The target is an ABM domain-containing protein from bacteria.

Target sequence: MSKQKNLSQPPAGLAALFETPYYAVMFTSQRRSGDAGYGDMAERMVALAADQTGYLGAESVRDATGLGITMSYWRSEADIAAWRRHAEHQLARDQGRADWYEHYAVRVARVERSYGWTRSDGPADPQAAAAAKDAGVKA

Starting minibinder sequence: NFSPSFVLPFEEEMPEEEKEYYAMFDKGEDIIEEAKKNGLSLDEVREMLEKLFKEFPQFSDEKKQEMMDFLMEQYEKENQ

Predicted structure:
Amino acid sequence: MSKQKNLSQPPAGLAALFETPYYAVMFTSQRRSGDAGYGDMAERMVALAADQTGYLGAESVRDATGLGITMSYWRSEADIAAWRRHAEHQLARDQGRADWYEHYAVRVARVERSYGWTRSDGPADPQAAAAAKDAGVKA
Amino acid sequence: NFSPSFVLPFEEEMPEEEKEYYAMFDKGEDIIEEAKKNGLSLDEVREMLEKLFKEFPQFSDEKKQEMMDFLMEQYEKENQ
């Protein structure tokens, strides 16, 4: 079976399916109240990751209580290491990082298999189209 | 609406084995940087990296080979 040939593009905020194997970095966290510069740093980190060789994509969500999950996808473990080194060189060591989180965990996994499904019949869900437009992705 | 929550841990917050993996990578990158300054051959760089990897017996040959391939490809591209 060929990889995702002719698959629909994923909805905004979700990653495509990539040819296996690849690596997932799964970052879970509980934010503390207050921004303390987190928003600016998170935007810079996302931008740096998206420019890295071997970056495949990412999916991220954070709820109103500050519980967050980010999955980023990479071709190899070495690509992850290169990104970490690059981020540390480009972004001065963060003095406020301890103030951002109550807790976090990092899991690194090799993805051996992945598959997905996209609805292809009937009209698009109006709520999904509105969300995609708000995220700045062409519908 | 999604807010990005993507900030990787810095070394101070990592378990020792994770720090050791990144230390091996960082030393490998340092070798690549030095090799570029001195115009070393591919064989010379590979030998230096092999010696480095022997300092980290806790990592598998598969993981070391992946890192070797990554660093050597980086060096080849930068010296074409």
């Amino acid at each position: 079976m060929s990889k995702q040939k002719n698959l629909s593009q994923p909805p905004a905020g979700l990653a495509a399916l990539f040819e296996t194997p690849y690596y997932a970095v799964m970052f879970t966290s509980q934010r503390r109240s207050g921004d303390a510069g987190y928003g600016d740093m998170a935007e810079r980190m996302v931008a740096l990751a998206a420019d890295q060789t071997g970056y495949l994509g990412a999916e991220s969500v954070r709820d109103a209580t500050g519980l967050g999950i980010t999955m980023s996808y990479w071709r190899s473990e070495a690509d992850i290491a290169a990104w970490r080194r690059h981020a540390e060189h480009q972004l001065a060591r963060d003095q406020g990082r301890a103030d951002w989180y109550e807790h976090y965990a990092v899991r690194v996994a090799r993805v051996e298999r992945s598959y997905g499904w996209t609805r292809s019949d009937g009209p698009a869900d109006p709520q999904a189209a509105a969300a995609a437009k708000d995220a700045g992705v062409k519908a | 609406n999604f807010s990005p929550s993507f900030v990787l841990p810095f070394e101070e917050e990592m378990p020792e084995e994770e720090k050791e993996y990144y230390a091996m990578f960082d030393k490998g990158e340092d070798i690549i940087e030095e090799a570029k300054k001195n115009g070393l051959s591919l064989d010379e760089v590979r030998e230096m990296l092999e010696k480095l990897f022997k300092e980290f017996p806790q990592f598998s040959d598969e993981k070391k080979q992946e890192m070797m391939d990554f660093l050597m490809e980086q060096y080849e591209k930068e010296n074409q």

All structures and outcomes described here are predictions of a structural model, plausible but unverified by measurement.

The first design has tyrosine in place of Pro4 and phenylalanine in place of Tyr22 of the binder. Its affinity is estimated to be higher than that of the starting sequence, and it becomes the incumbent, on which further changes are made. In the binder's N-terminal loop, the larger tyrosine keeps proline's contact with target Val46 and also reaches Ser60 and Val137. In helix 1, binder Phe22 lies against target Ala81 and Arg84, as tyrosine did. The broader loop contact may help, but neither change is tested alone.

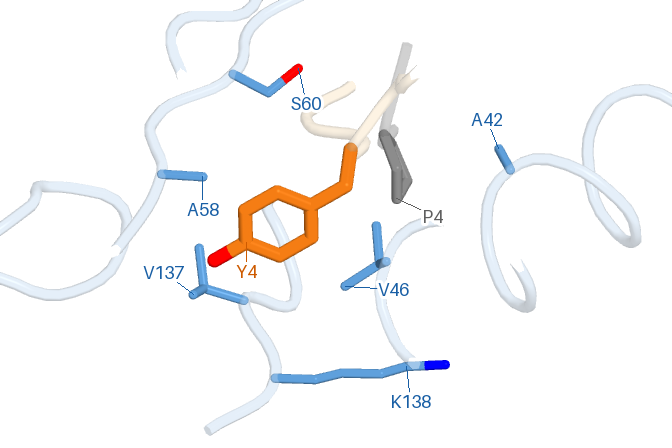
Tyrosine in place of Pro4 near target Val46, Ser60 and Val137, with the old side chain gray, the new one orange and target residues blue. Only one of the repeated predictions is pictured each time, with dashes for its possible hydrogen bonds; the description keeps to bonds found in a majority of the models.

With isoleucine in place of Phe2 and arginine in place of Phe25, the binder is predicted to grip the target far less tightly, and the incumbent stands. No reliable bound arrangement emerges. In the starting complex, binder Phe25 rests on target Ala81, Ala82 and Arg85, so arginine might sacrifice packing and bring like charges together, although the loop change could also contribute.

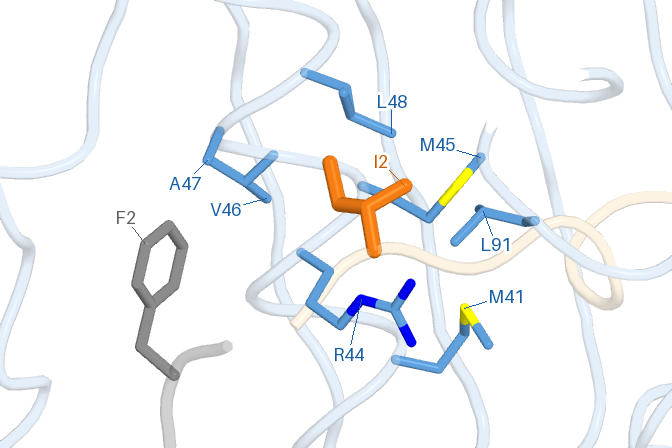
Isoleucine in place of Phe2, laid onto the earlier pose near target Met41, Met45 and Val46.

For alanine in place of Phe6 and glycine in place of Pro9, computed binding is higher, and both loop changes are kept. The ring at binder position 6 lay against a broad target patch including Met45, Val46 and Trp83, whereas alanine only grazes Phe27, Thr70 and Ser72. Glycine loosens proline's contact with target Val106. The binder shifts, and its Glu29 gains a salt bridge to target Arg85. A slimmer, more flexible loop may allow a better overall fit.

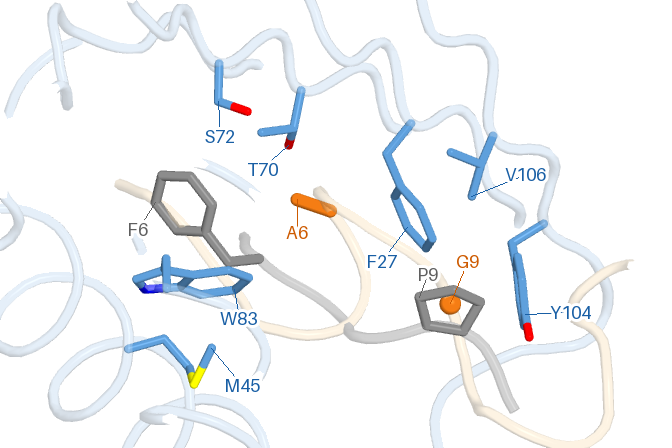
Alanine in place of Phe6 and glycine in place of Pro9, with target Phe27, Trp83, Tyr104 and Val106.

With isoleucine in place of Phe22, the predicted binding outlook is negative, and phenylalanine stays. The shorter, branched side chain still meets target Ala81 but no longer reaches Arg84, and binder Asp30 loses its salt bridge to target Arg85. This isolated change suggests that position 22 needs enough reach to engage the target's Arg84.

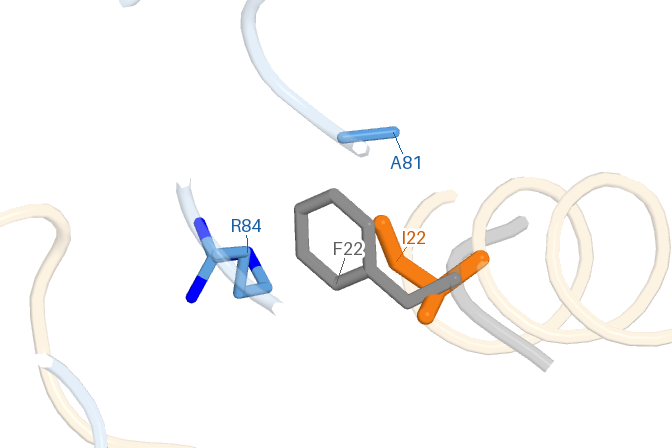
Isoleucine in place of Phe22, beside target Ala81 and Arg84.

A design with phenylalanine in place of Ala6 and proline in place of Phe10 has a lower estimated affinity than the incumbent and is set aside. The restored ring meets target Ala49, Thr70, Trp74 and Trp83 in a shifted pose. Proline still lies against target Tyr104 but loses the backbone hydrogen bond to it, along with contacts to Arg97 and Tyr101. Either renewed bulk or proline's constrained backbone could be responsible.

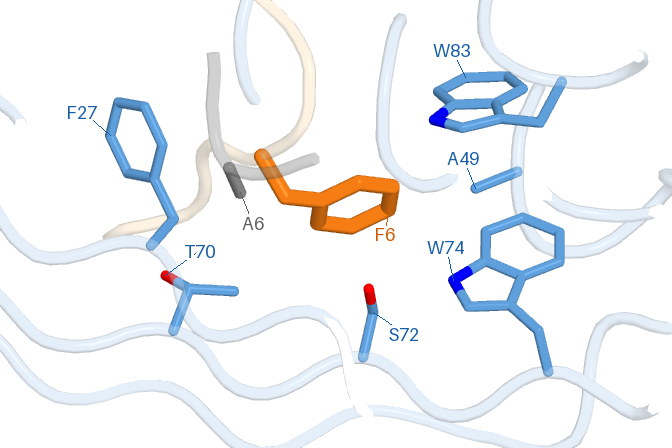
Phenylalanine in place of Ala6, with target Ala49, Thr70, Trp74 and Trp83.

The binder with lysine in place of Ala6 is expected to grip far less tightly, so alanine remains. Lysine finds no lasting partner where alanine brushed target Phe27, Thr70 and Ser72. The binder moves, its Leu8 leaving target Arg84 and its Phe10 losing the hydrogen bond to target Tyr104. A long, charged side chain probably suits this uncharged patch poorly, since nothing repays the cost of shedding its water.

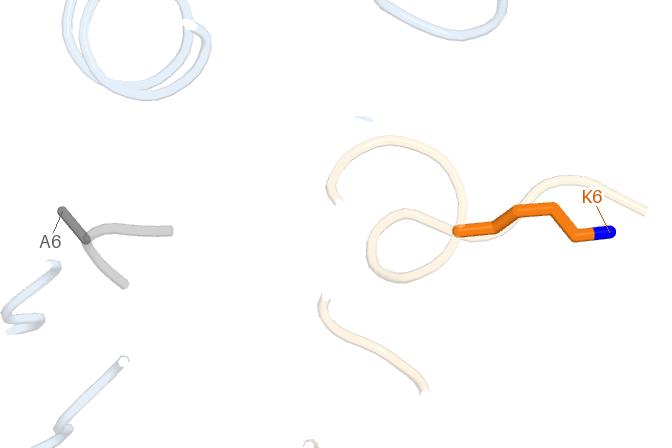
Lysine in place of Ala6, with the old binder laid onto the new pose and no target residue near enough to draw.

For threonine in place of Asp26 and serine in place of Lys63, predicted binding is lower, and neither is retained. In helix 1, threonine preserves packing and a backbone hydrogen bond with target Arg85 but cannot form aspartate's salt bridges to Arg84 and Arg85. In helix 3, serine scarcely reaches target Glu77, lysine's former partner. Lost charge pairing at one or both sites is the likely cause.

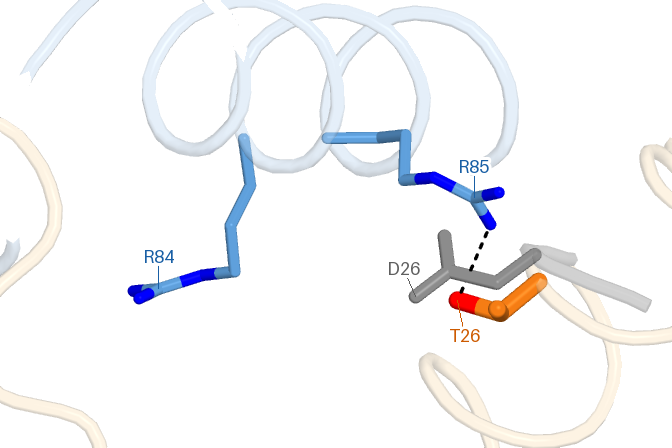
Threonine in place of Asp26, beside target Arg84 and Arg85.

With glutamate in place of Phe10, the modelled binding outlook is neutral, and the incumbent is unchanged. The ring's packing against target Arg97, Tyr101 and Tyr104 disappears, while the backbone hydrogen bond to Tyr104 survives. The main chain may therefore matter more than the side chain at this loop position.

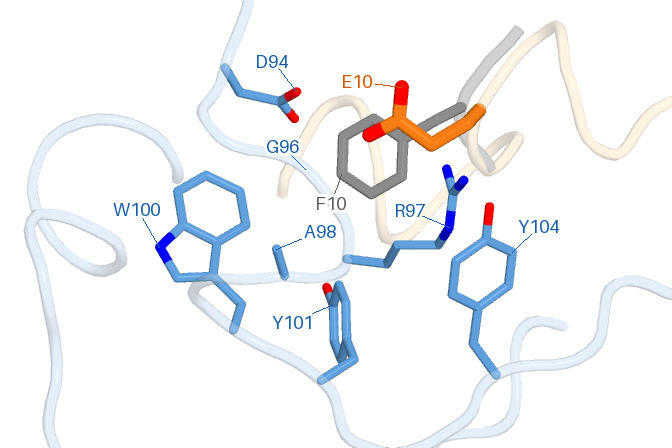
Glutamate in place of Phe10, with target Arg97, Trp100, Tyr101 and Tyr104.

Affinity with phenylalanine in place of Tyr4 and proline in place of Phe10 is estimated to be below the incumbent's, and the design is dropped. Where tyrosine skimmed target Met45, phenylalanine settles against Val46, Ala49 and Ser72 as the binder shifts. Proline, which has no amide hydrogen, again lacks the backbone bond to target Tyr104. Since glutamate kept that bond without penalty, proline is a plausible cause, though it is not isolated.

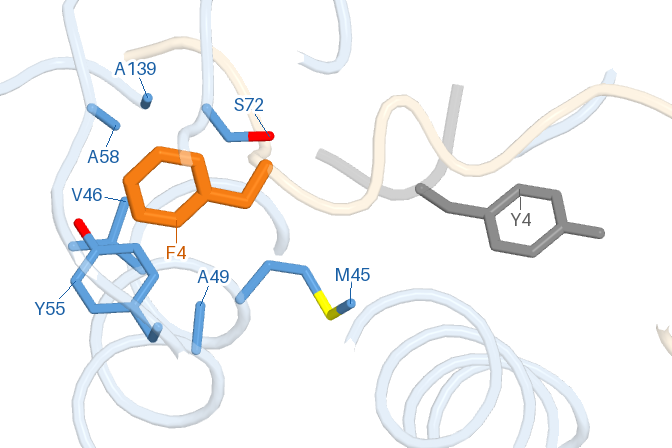
Phenylalanine in place of Tyr4 near target Met45, Val46, Ala49 and Ser72, with the old binder laid onto the new pose.

With arginine in place of Lys63, the binder is predicted to grip more tightly and becomes the incumbent. Both side chains form a salt bridge from helix 3 to target Glu77, and elsewhere binder Glu13 loses its packing against target Tyr104, so the contacts do not explain the gain. Arginine's broad guanidinium group may simply pair better with the carboxylate.

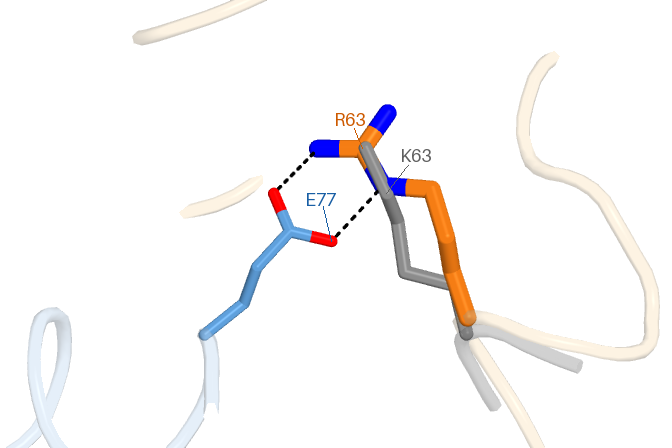
Arginine in place of Lys63, beside target Glu77.

For proline in place of Asp30 and isoleucine in place of Glu66, computed binding is lower, and both are discarded. Proline removes a salt bridge to target Arg85 and may distort helix 1. In helix 3, glutamate lay against target Ser76 and hydrogen-bonded to the backbone of Glu77 and Ala78, whereas nonpolar isoleucine only brushes them. The pose shifts, and the two effects cannot be separated.

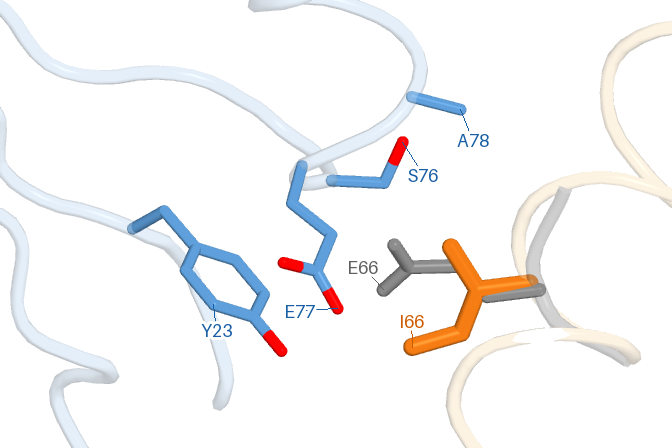
Isoleucine in place of Glu66, with target Tyr23, Ser76, Glu77 and Ala78.

With glycine in place of Val7 and aspartate in place of Glu13, the predicted outlook for binding is positive, and both pass into the incumbent. Valine made only glancing contacts, of which glycine keeps those to target Val25 and Phe27. Aspartate packs against and hydrogen-bonds to target Tyr104, which glutamate hardly met. Binder Tyr4 also gains target Trp100 and Tyr101, and binder Ala6 forms a backbone hydrogen bond to target Trp83. Together the changes appear to seat the loop better.

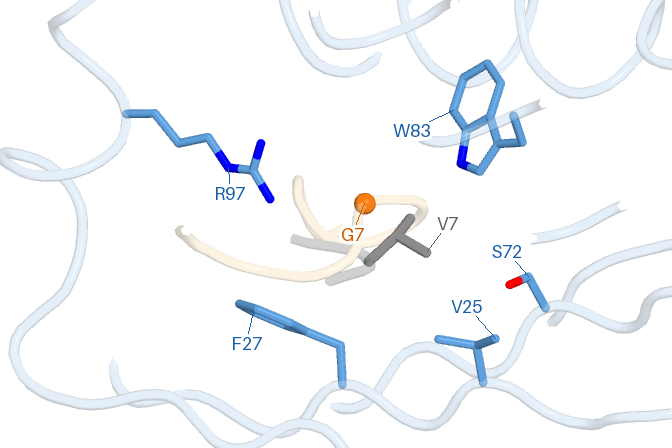
Glycine in place of Val7, with target Val25, Phe27, Ser72 and Trp83.

The design with tyrosine in place of Phe2 has an estimated affinity close to the incumbent's and is not adopted. Phenylalanine had no stable partner, while tyrosine lies against target Arg84. That gain may be offset further along the loop, where binder Tyr4 loses target Tyr101 and binder Ala6 loses its bond to target Trp83.

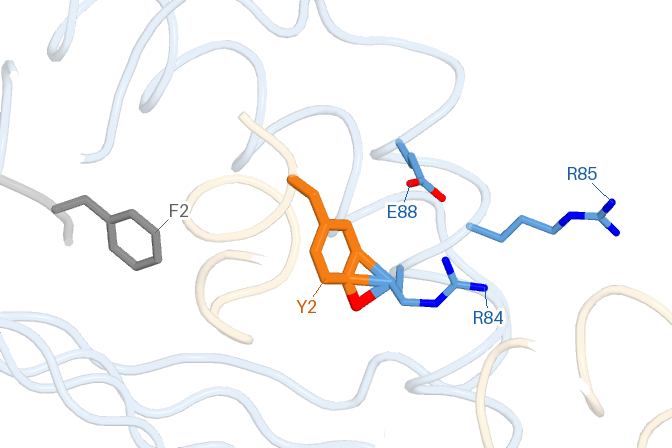
Tyrosine in place of Phe2 near target Arg84, Arg85 and Glu88, with the old binder laid onto the new pose.

Given serine in place of Ala6 and aspartate in place of Glu66, the binder is expected to grip about as tightly, and the incumbent holds. Serine keeps the backbone bond to target Trp83 and adds packing there, consistent with room for a small residue. The shorter aspartate retains the hydrogen bond to target Ala78 but gives up Ser76 and Glu77, a loss perhaps balanced by less repulsion from the latter.

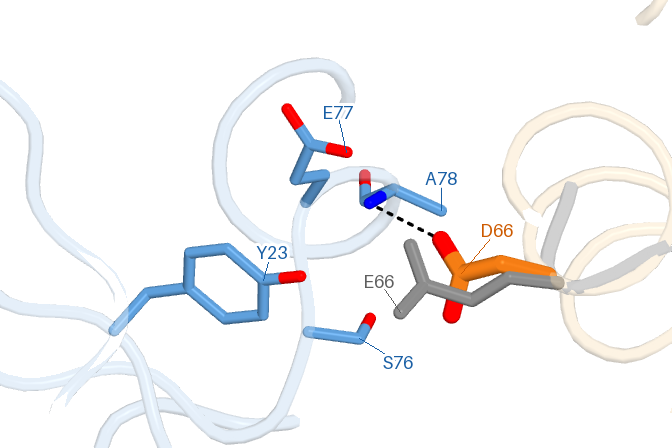
Aspartate in place of Glu66, with target Tyr23, Ser76, Glu77 and Ala78.

For aspartate in place of Glu33 and asparagine in place of Glu66, predicted binding is steady, and neither is carried forward. Aspartate falls short of the salt bridge from helix 1 to target Arg85, and asparagine loses the hydrogen bonds to the backbone of target Glu77 and Ala78. These interactions seem dispensable, which hints that proline at binder position 30 contributed more to the earlier loss than isoleucine at 66.

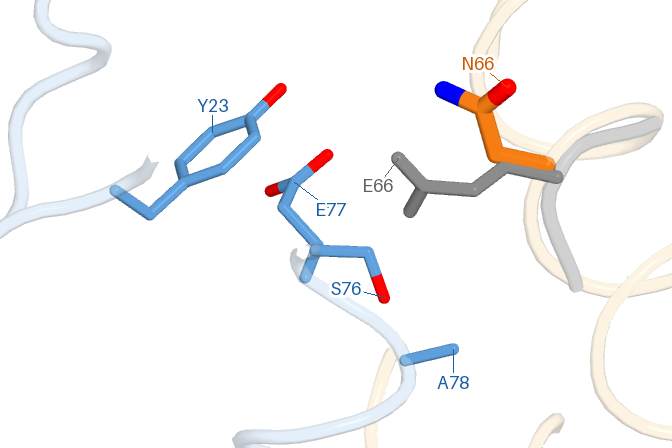
Asparagine in place of Glu66, with target Tyr23, Ser76, Glu77 and Ala78.

With phenylalanine in place of Gly7 and glutamine in place of Phe22, the computed binding outlook is neutral, leaving the incumbent as it is. The new loop ring meets a largely nonpolar target patch including Phe27, Ala42 and Met45. Glutamine, unlike isoleucine, still spans target Ala81 and Arg84, and it hydrogen-bonds to both. However, binder Asp26 loses its salt bridge to target Arg84, so gains and losses may cancel.

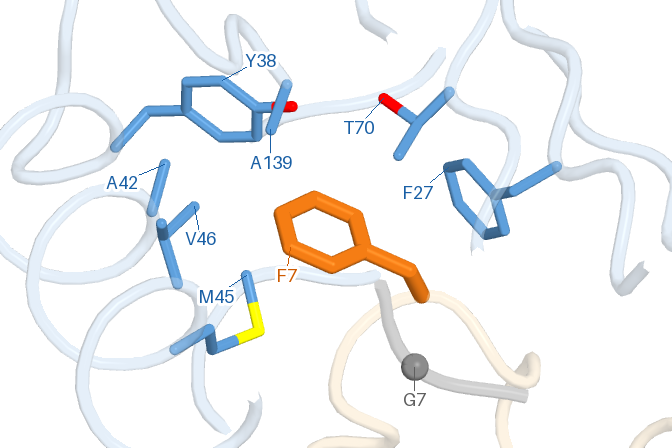
Phenylalanine in place of Gly7, with target Phe27, Ala42, Met45, Thr70 and Ala139.

Affinity with proline in place of Asp13 and valine in place of Arg63 is estimated to be far lower than the incumbent's, and the design is rejected. The binder cannot be placed with confidence, so any explanation rests on the former contacts. Proline cannot reproduce aspartate's side-chain hydrogen bonding to target Tyr104, nor valine the salt bridge to target Glu77, and both the loop and helix 3 may thus lose their footing.

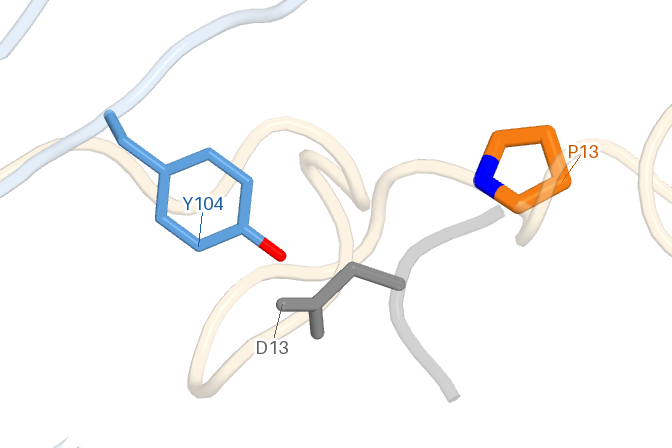
Proline in place of Asp13, laid onto the earlier pose beside target Tyr104.

The binder with aspartate in place of Ser3 and methionine in place of Glu29 is predicted to grip about as tightly as the incumbent, which is retained. Aspartate meets target Phe27 from a loop position that had no lasting contact. Methionine keeps glutamate's packing against target Arg85 without the salt bridge, a loss perhaps tolerated because neighbouring acids on helix 1 pair with the same arginine.

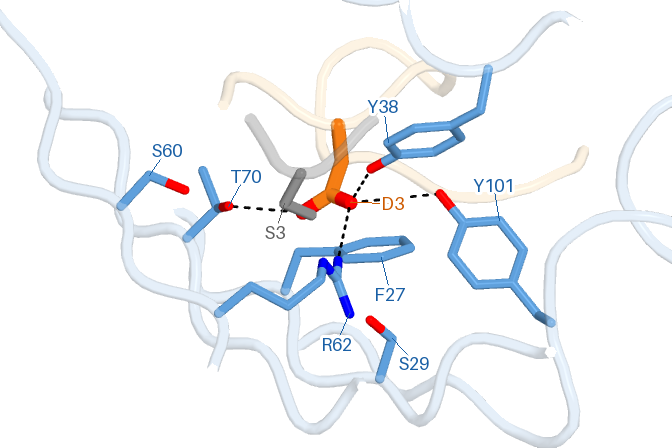
Aspartate in place of Ser3, with target Phe27, Tyr38, Arg62 and Tyr101.

The best design overall is predicted to bind far better than the start, with a confidently modelled interface. It has tyrosine in place of Pro4, alanine in place of Phe6, glycine in place of both Val7 and Pro9, aspartate in place of Glu13, phenylalanine in place of Tyr22 and arginine in place of Lys63.

Final sequence: NFSYSAGLGFEEDMPEEEKEYFAMFDKGEDIIEEAKKNGLSLDEVREMLEKLFKEFPQFSDERKQEMMDFLMEQYEKENQ

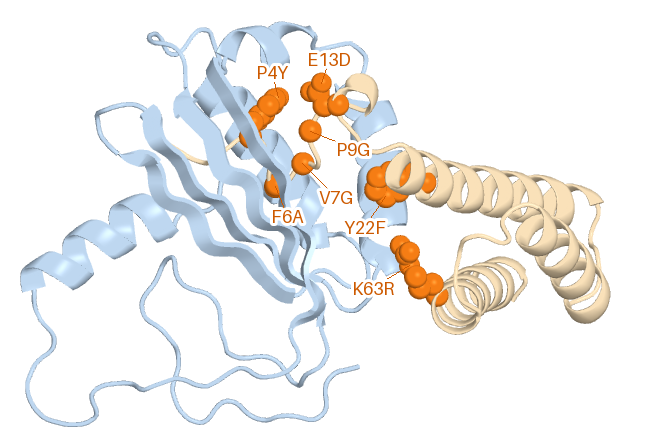
The whole final complex, with the target pale blue, the binder pale orange and side chains that differ from the start as orange spheres.

The predictions favor a binder that meets the target helix spanning Glu77 to Arg85 with nonpolar packing and complementary charge. Binder Phe22, Phe25 and Phe70 cover target Ala78, Ala81 and Ala82, and position 22 appears to need a side chain, aromatic or polar, that also reaches target Arg84. Acids on helix 1 face the target's arginines, with binder Asp26 and Asp30 seemingly harder to spare than Glu29 or Glu33, though that evidence comes from paired changes. Opposite target Glu77, binder position 63 favors arginine over lysine, while position 66 tolerates shorter polar residues.

In the binder's loop, the predictions favor a small, uncharged residue at position 6, a backbone at position 10 able to hydrogen-bond to target Tyr104, and probably aspartate at 13 to engage the same tyrosine. Binder Tyr4 and Leu8 supply packing, and glycines at 7 and 9 accompany improvements without being shown to be necessary. The predictions argue most directly against lysine at 6 and isoleucine at 22. From paired changes, they also caution against phenylalanine at 6, arginine at 25, loss of the charge at 26 or 63, and proline at 10, 13 or 30.